# Substitutions in a minibinder against a Gracilimonas sigma factor

The starting design is a 69-residue minibinder whose two helices, joined by a short loop, lie across a mostly helical surface of an ECF-type sigma factor from Gracilimonas.

Target sequence: MKGEVTELLLDWKAGDQKASEAIFPLVYARLKEIAHAHIIRERNDLTFQKTDLVHEVFLKMIDQTRIEASDRNHFYSIASRCMRQILVDYARKKNSKKRGSGQKAVTLDENLAGESASPTDIIRIDEALDKLAGLDERMSKVTELHFFGGLSIPETADVLGVSTSTIDREWKKAKLWLYQFISEQKE

Starting design: ERERERERERERERERRQLLSQAESLQKGFQRWLPWIYEIDGEPDPDHVEALRDLIDFLQEVIDAARAA

Binder helix 1 runs from polar contacts with target Arg72, Glu155 and Asp158 to nonpolar ones with target Met83, Leu87 and Ile122. The loop passes target Tyr90, and helix 2 returns along target His38, Ile34 and Val27. Nothing here is measured: structures and outcomes alike are computed.

## 1. Phe58→Leu

If Phe58→Leu is introduced into the binder, binding is predicted to improve. In helix 2, the phenylalanine rests against target Val5, Val27, Arg30 and Phe75. Leucine keeps the last two and exchanges the valines for target Leu31, while binder Leu55 gains target Cys82. A smaller side chain may fit more easily here than a rigid ring. This candidate becomes the running best.

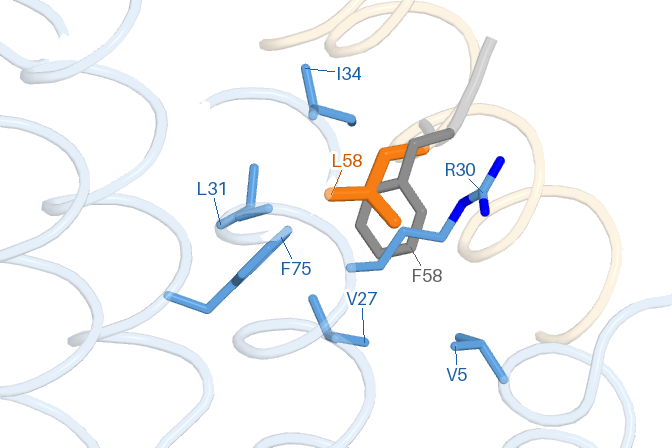
Phe58→Leu, with the old side chain gray, the new one orange and target residues, including Val27, Arg30, Leu31 and Phe75, blue. Throughout, dashed lines are the polar contacts of just the one model drawn; some don't hold up in repeat predictions, and the text doesn't count them.

## 2. Phe30→Leu/Asp54→Met

Binding is modelled for Phe30→Leu/Asp54→Met, which hurts it severely. Phe30 in helix 1 spans target Ala79, Ser80, Met83 and Gly149, whereas leucine reaches only Met83. Position 54 in helix 2 meets target Ile34 either way. The lost ring is the likelier cause, although the substitutions are not separated, and neither is kept.

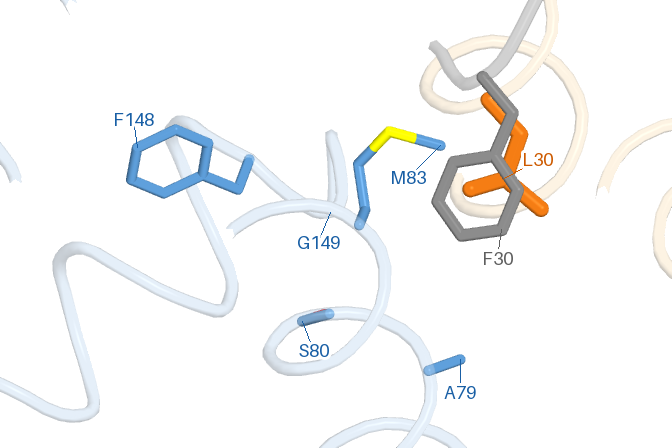
Phe30→Leu beside target Ala79, Ser80, Met83 and Gly149.

## 3. Trp33→Leu

Carrying Trp33→Leu, the binder is expected to bind far less readily. The helix 1 tryptophan lies among target Met83, Leu87, Gly114, Ile122, Phe147 and Phe148, and hydrogen-bonds to the Phe148 backbone. The leucine candidate cannot be placed reliably and is dropped. Its smaller side chain probably underfills the pocket, and it has no hydrogen-bond donor.

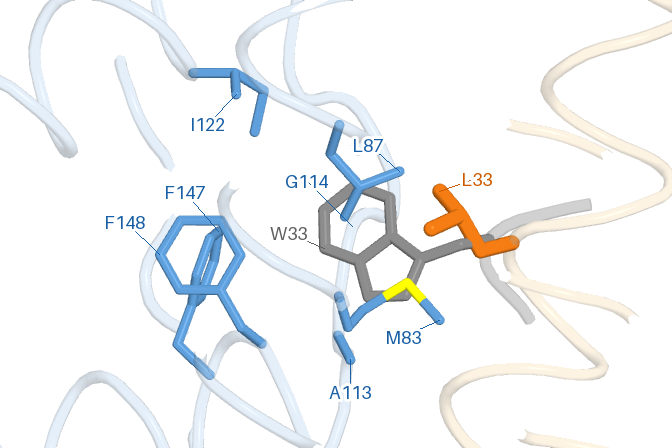
Trp33→Leu, laid onto the earlier pose, among target Met83, Leu87, Ile122, Phe147 and Phe148.

## 4. Arg32→Tyr

If Arg32→Tyr is applied, predicted binding goes down sharply. Arg32 in helix 1 only grazes target Ala113 and Gly150. Tyrosine settles against Ala113, but binder Phe30 loses target Ser80 and Gly149, and binder Trp33 loses its packing against target Phe148. The new ring may shift its neighbours out of place, and it is not retained.

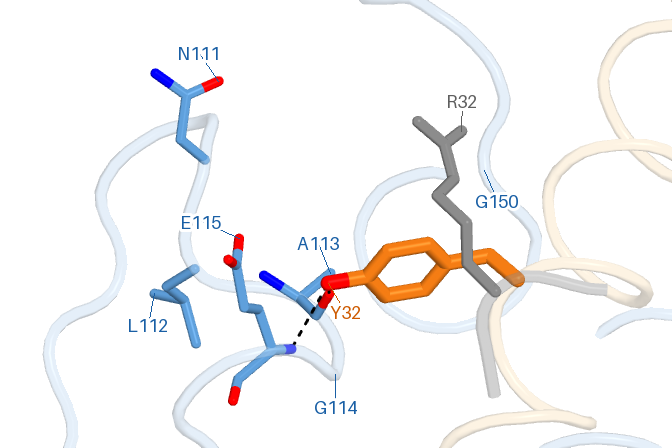
Arg32→Tyr near target Ala113, Glu115 and Gly150.

## 5. Leu26→Met/Asp47→Tyr

Introduced into this binder, Leu26→Met/Asp47→Tyr is a predicted improvement. Methionine in helix 1 keeps leucine's partners, target Tyr76, Gly149 and Leu151. In helix 2, Asp47 forms a salt bridge with target Arg41 but sits near the like charge of target Glu42. Tyrosine still lies against Arg41 and may relieve that repulsion, though neither substitution can be credited alone. Both enter the running best.

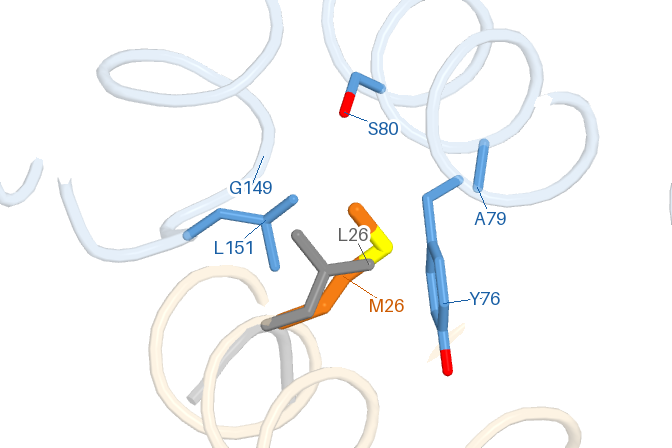
Leu26→Met beside target Tyr76, Gly149 and Leu151.

## 6. Arg16→Val/Arg32→Ala

If Arg16→Val/Arg32→Ala is introduced, binding is expected to stay about the same. Both sites are in helix 1: position 16 has no persistent target partner, and position 32 merely brushes target Ala113 before and after. Neither arginine appears to contribute much, and the running best stands.

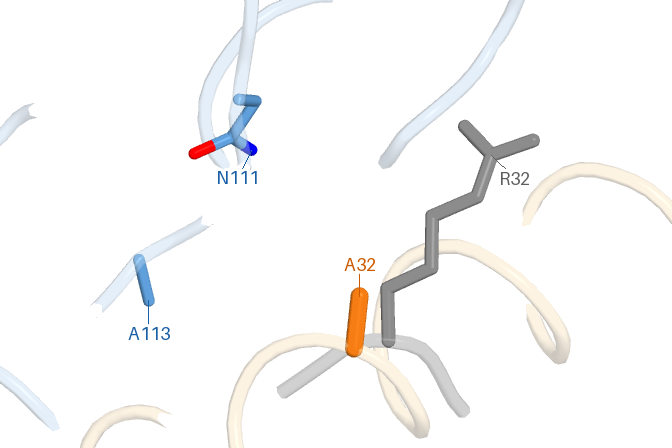
Arg32→Ala near target Asn111 and Ala113.

## 7. Met26→Lys/Glu61→Tyr

Binding is computed for Met26→Lys/Glu61→Tyr, which harms it greatly and leaves no dependable pose. Lysine would bring a charge among target Tyr76, Gly149 and Leu151, while tyrosine removes the helix 2 salt bridge from Glu61 to target Arg30. Either could be responsible, and both are discarded.

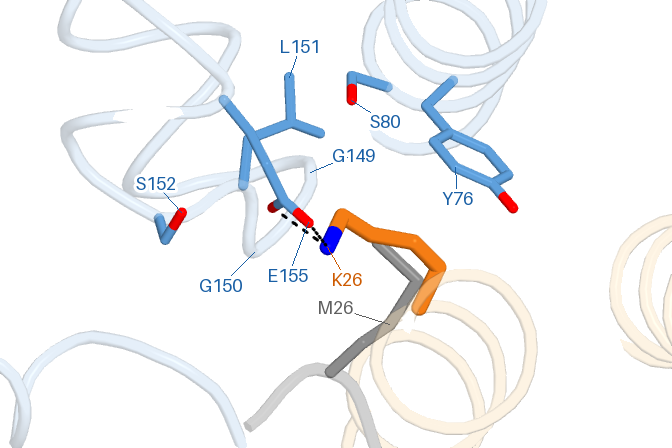
Met26→Lys among target Tyr76, Gly149, Leu151 and Glu155.

## 8. Ile40→Leu/Ala68→Pro

With Ile40→Leu/Ala68→Pro, the binder is predicted to bind much as before. At the end of helix 1, either isomer rests against target Pro119. Proline gives up only a faint contact with target Lys13, and probably sits too near the end of helix 2 to disrupt it. The pair is not carried forward.

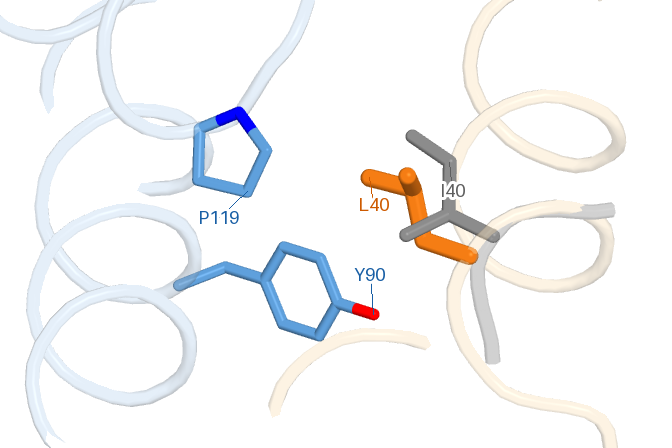
Ile40→Leu beside target Tyr90 and Pro119, with the old binder laid onto the new pose.

## 9. Phe30→Tyr/Arg32→Phe

If Phe30→Tyr/Arg32→Phe is applied, modelled binding falls steeply. The binder's placement becomes uncertain, so the new contacts cannot be read. A hydroxyl may fit poorly where Phe30 meets target Ala79, Met83 and Gly149, but a ring at binder position 32 is already unfavourable in candidate 4. Neither is kept.

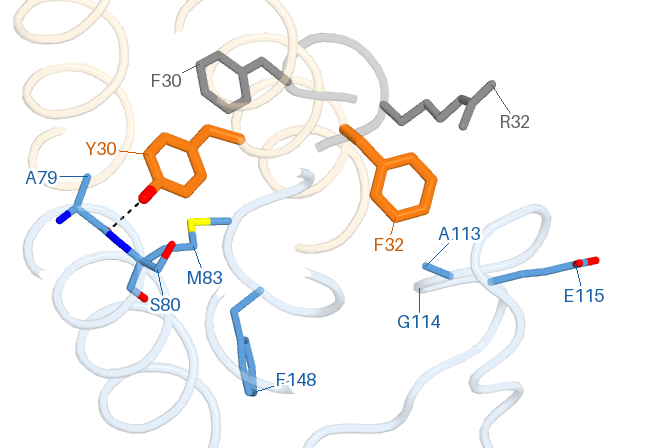
Phe30→Tyr/Arg32→Phe near target Ala79, Met83, Ala113 and Phe148.

## 10. Glu50→Asp

In this binder, Glu50→Asp is a neutral change for predicted binding. Glu50 in helix 2 has no stable contact in the running best, and aspartate only skims target His38. Shortening a peripheral side chain while keeping its charge seems to matter little, and glutamate stays.

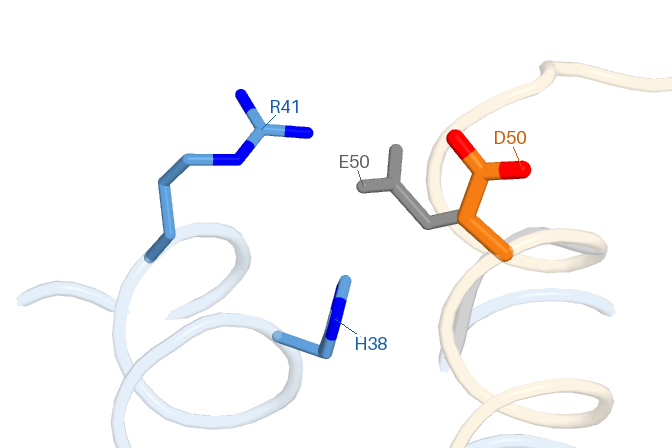
Glu50→Asp near target His38 and Arg41.

## 11. Ala65→Thr/Ala69→Glu

If Ala65→Thr/Ala69→Glu is introduced, computed binding remains about level. Near the end of helix 2, Ala65 hardly reaches target Leu9, whereas threonine contacts it and hydrogen-bonds to target Thr6. The terminal glutamate just reaches target Lys13. These added contacts bring no evident benefit, and the running best is unchanged.

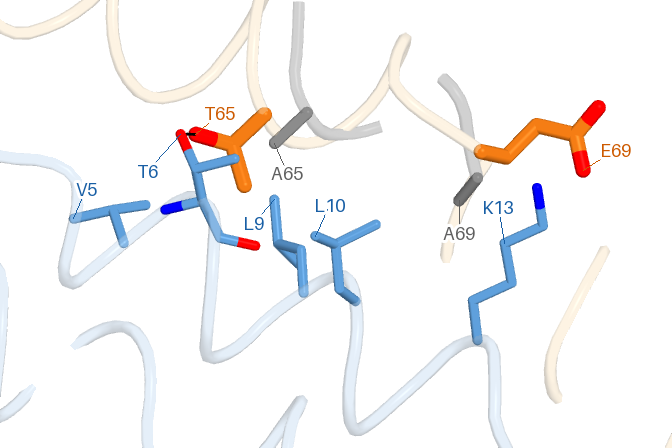
Ala65→Thr/Ala69→Glu beside target Thr6, Leu9 and Lys13.

## 12. Met26→Tyr/Pro44→Tyr

Binding is modelled for Met26→Tyr/Pro44→Tyr, which weakens it. Binder Tyr26 keeps target Tyr76 but trades target Gly149 and Leu151 for Leu145 and Val159. Binder Gln22 and Ser25 lose their hydrogen bonds to target Asp158 and Glu155 as other contacts form, suggesting that the ring displaces helix 1. Loop position 44 loses a slight contact with target Tyr90 and may also contribute. The pair is dropped.

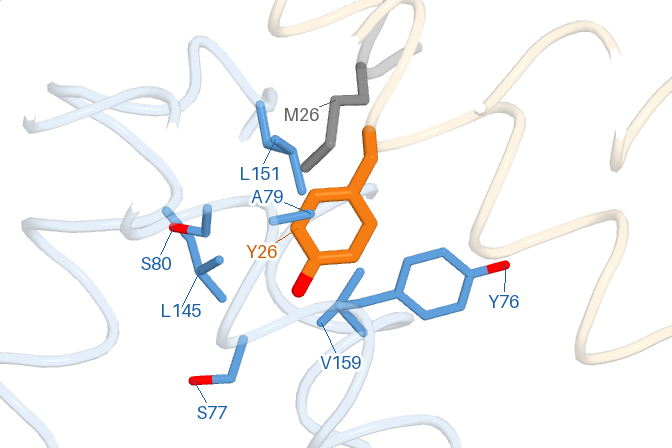
Met26→Tyr among target Tyr76, Leu145, Leu151 and Val159.

## 13. Met26→Leu/His48→Asp

Given Met26→Leu/His48→Asp, the binder is expected to bind much less readily. The restored leucine keeps methionine's partners. His48 in helix 2 lies against target Tyr90 and Lys93; aspartate retains the first and forms a salt bridge with the second. However, binder Ile37 loses its backbone hydrogen bond to target Tyr90, and binder Leu52 loses target Ile86. A carboxylate may be unwelcome near target Asp89, though its effect is not isolated. Neither substitution is adopted.

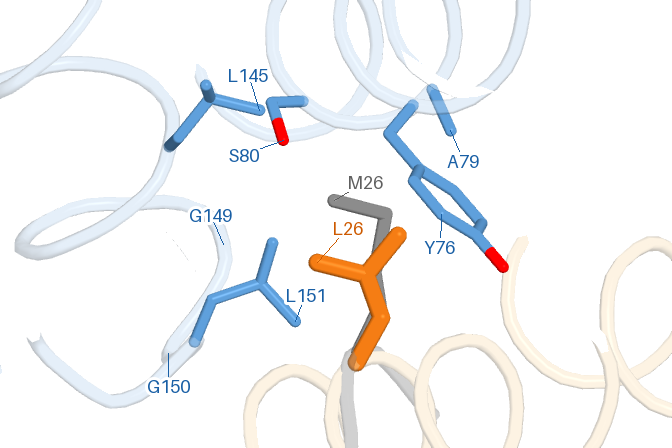
Met26→Leu beside target Tyr76, Gly149 and Leu151, with the old binder laid onto the new pose.

## 14. Gln22→Met/Trp33→Leu

If Gln22→Met/Trp33→Leu is applied, predicted binding drops a long way. Methionine in helix 1 replaces glutamine's hydrogen bonds to target Arg72 and Asp158 with packing that extends to target Val159. Binder Leu33 retains target Met83 and Leu87 but misses Ile122 and Phe147. Candidate 3 suggests that losing the tryptophan is enough to explain the result, and the running best stands.

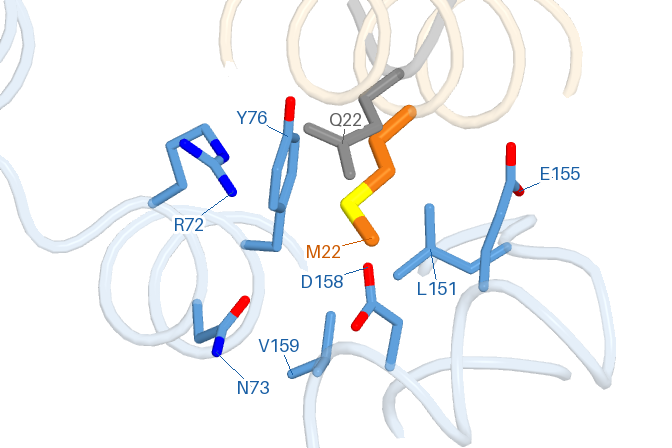
Gln22→Met near target Arg72, Tyr76, Glu155, Asp158 and Val159.

## 15. Gln22→Leu/Leu58→Gly

Introduced together, Gln22→Leu/Leu58→Gly is neutral for computed binding. Binder Leu22 gives up glutamine's hydrogen bonds, keeps target Tyr76 and Glu155, and adds target Val159. Glycine abandons target Val27, Leu31 and Ile34. The contacts do not explain why this costs so little, and the two effects might offset each other. Neither is carried forward.

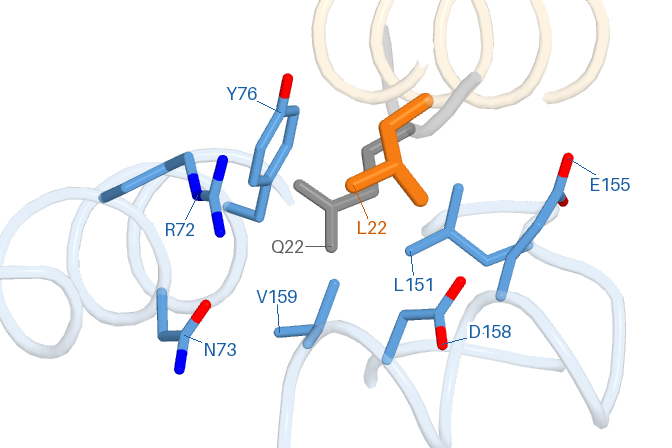
Gln22→Leu near target Arg72, Tyr76, Glu155 and Val159.

## 16. Ala23→Ser/Leu52→Val

If Ala23→Ser/Leu52→Val is introduced, binding is predicted to strengthen. Ala23 in helix 1 hydrogen-bonds to target Tyr76 through its backbone, whereas serine uses its hydroxyl. In helix 2, valine keeps target Met83 and releases target Ile86. Binder Trp33 also regains its packing and hydrogen bond with target Phe148, and binder Tyr47 bonds to the backbone of target His38. The pair may let both helices seat better, and it joins the running best.

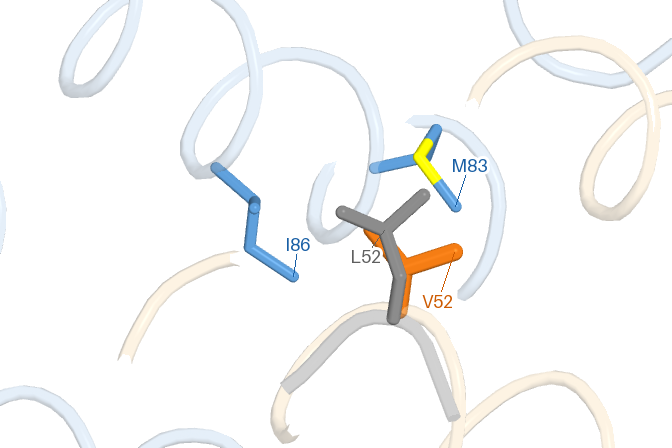
Leu52→Val beside target Met83 and Ile86.

## 17. Gln22→Ala/His48→Tyr

Binding is computed for Gln22→Ala/His48→Tyr, which neither helps nor hurts appreciably. Alanine keeps only target Tyr76. Like histidine, binder Tyr48 hydrogen-bonds to target Asp89 and lies against target Tyr90, though it loses target Lys93 and the bond to the Tyr90 backbone. One polar ring appears able to replace another, but the pair is not adopted.

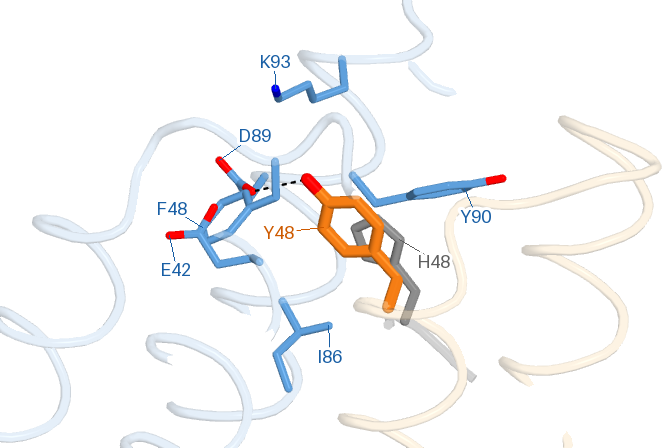
His48→Tyr near target Asp89, Tyr90 and Lys93.

## The final design and what the target wants

The overall best is candidate 16, which carries Ala23→Ser/Leu26→Met/Asp47→Tyr/Leu52→Val/Phe58→Leu. It is predicted to bind far better than the starting design, with a confidently modelled interface.

Final design: ERERERERERERERERRQLLSQSESMQKGFQRWLPWIYEIDGEPDPYHVEAVRDLIDLLQEVIDAARAA

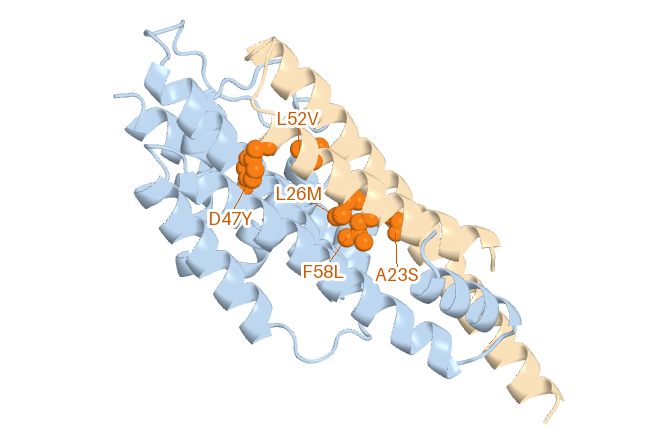
The final complex, with the target pale blue, the binder pale orange and side chains that differ from the start as orange spheres.

The predictions favour a large nonpolar face on binder helix 1. Trp33 has the clearest support, filling the pocket around target Met83, Leu87 and Phe147 and bonding to the backbone of target Phe148. Paired substitutions also point to phenylalanine at binder position 30 and a flexible, uncharged chain such as methionine at 26.

On helix 2, they favour a hydrogen-bonding ring at 48 and leucine over phenylalanine at 58. Binder Tyr47 is favoured together with Met26, and Val52 together with Ser23. Binder positions 16, 22, 40, 50, 65, 68 and 69 each accept some change without predicted gain.

The predictions argue against shrinking Trp33 or placing a ring at 32. Less certainly, they disfavour replacing Phe30, lysine or tyrosine at 26, and aspartate at 48. A new contact appears to be worth little if it unseats the existing ones along helix 1.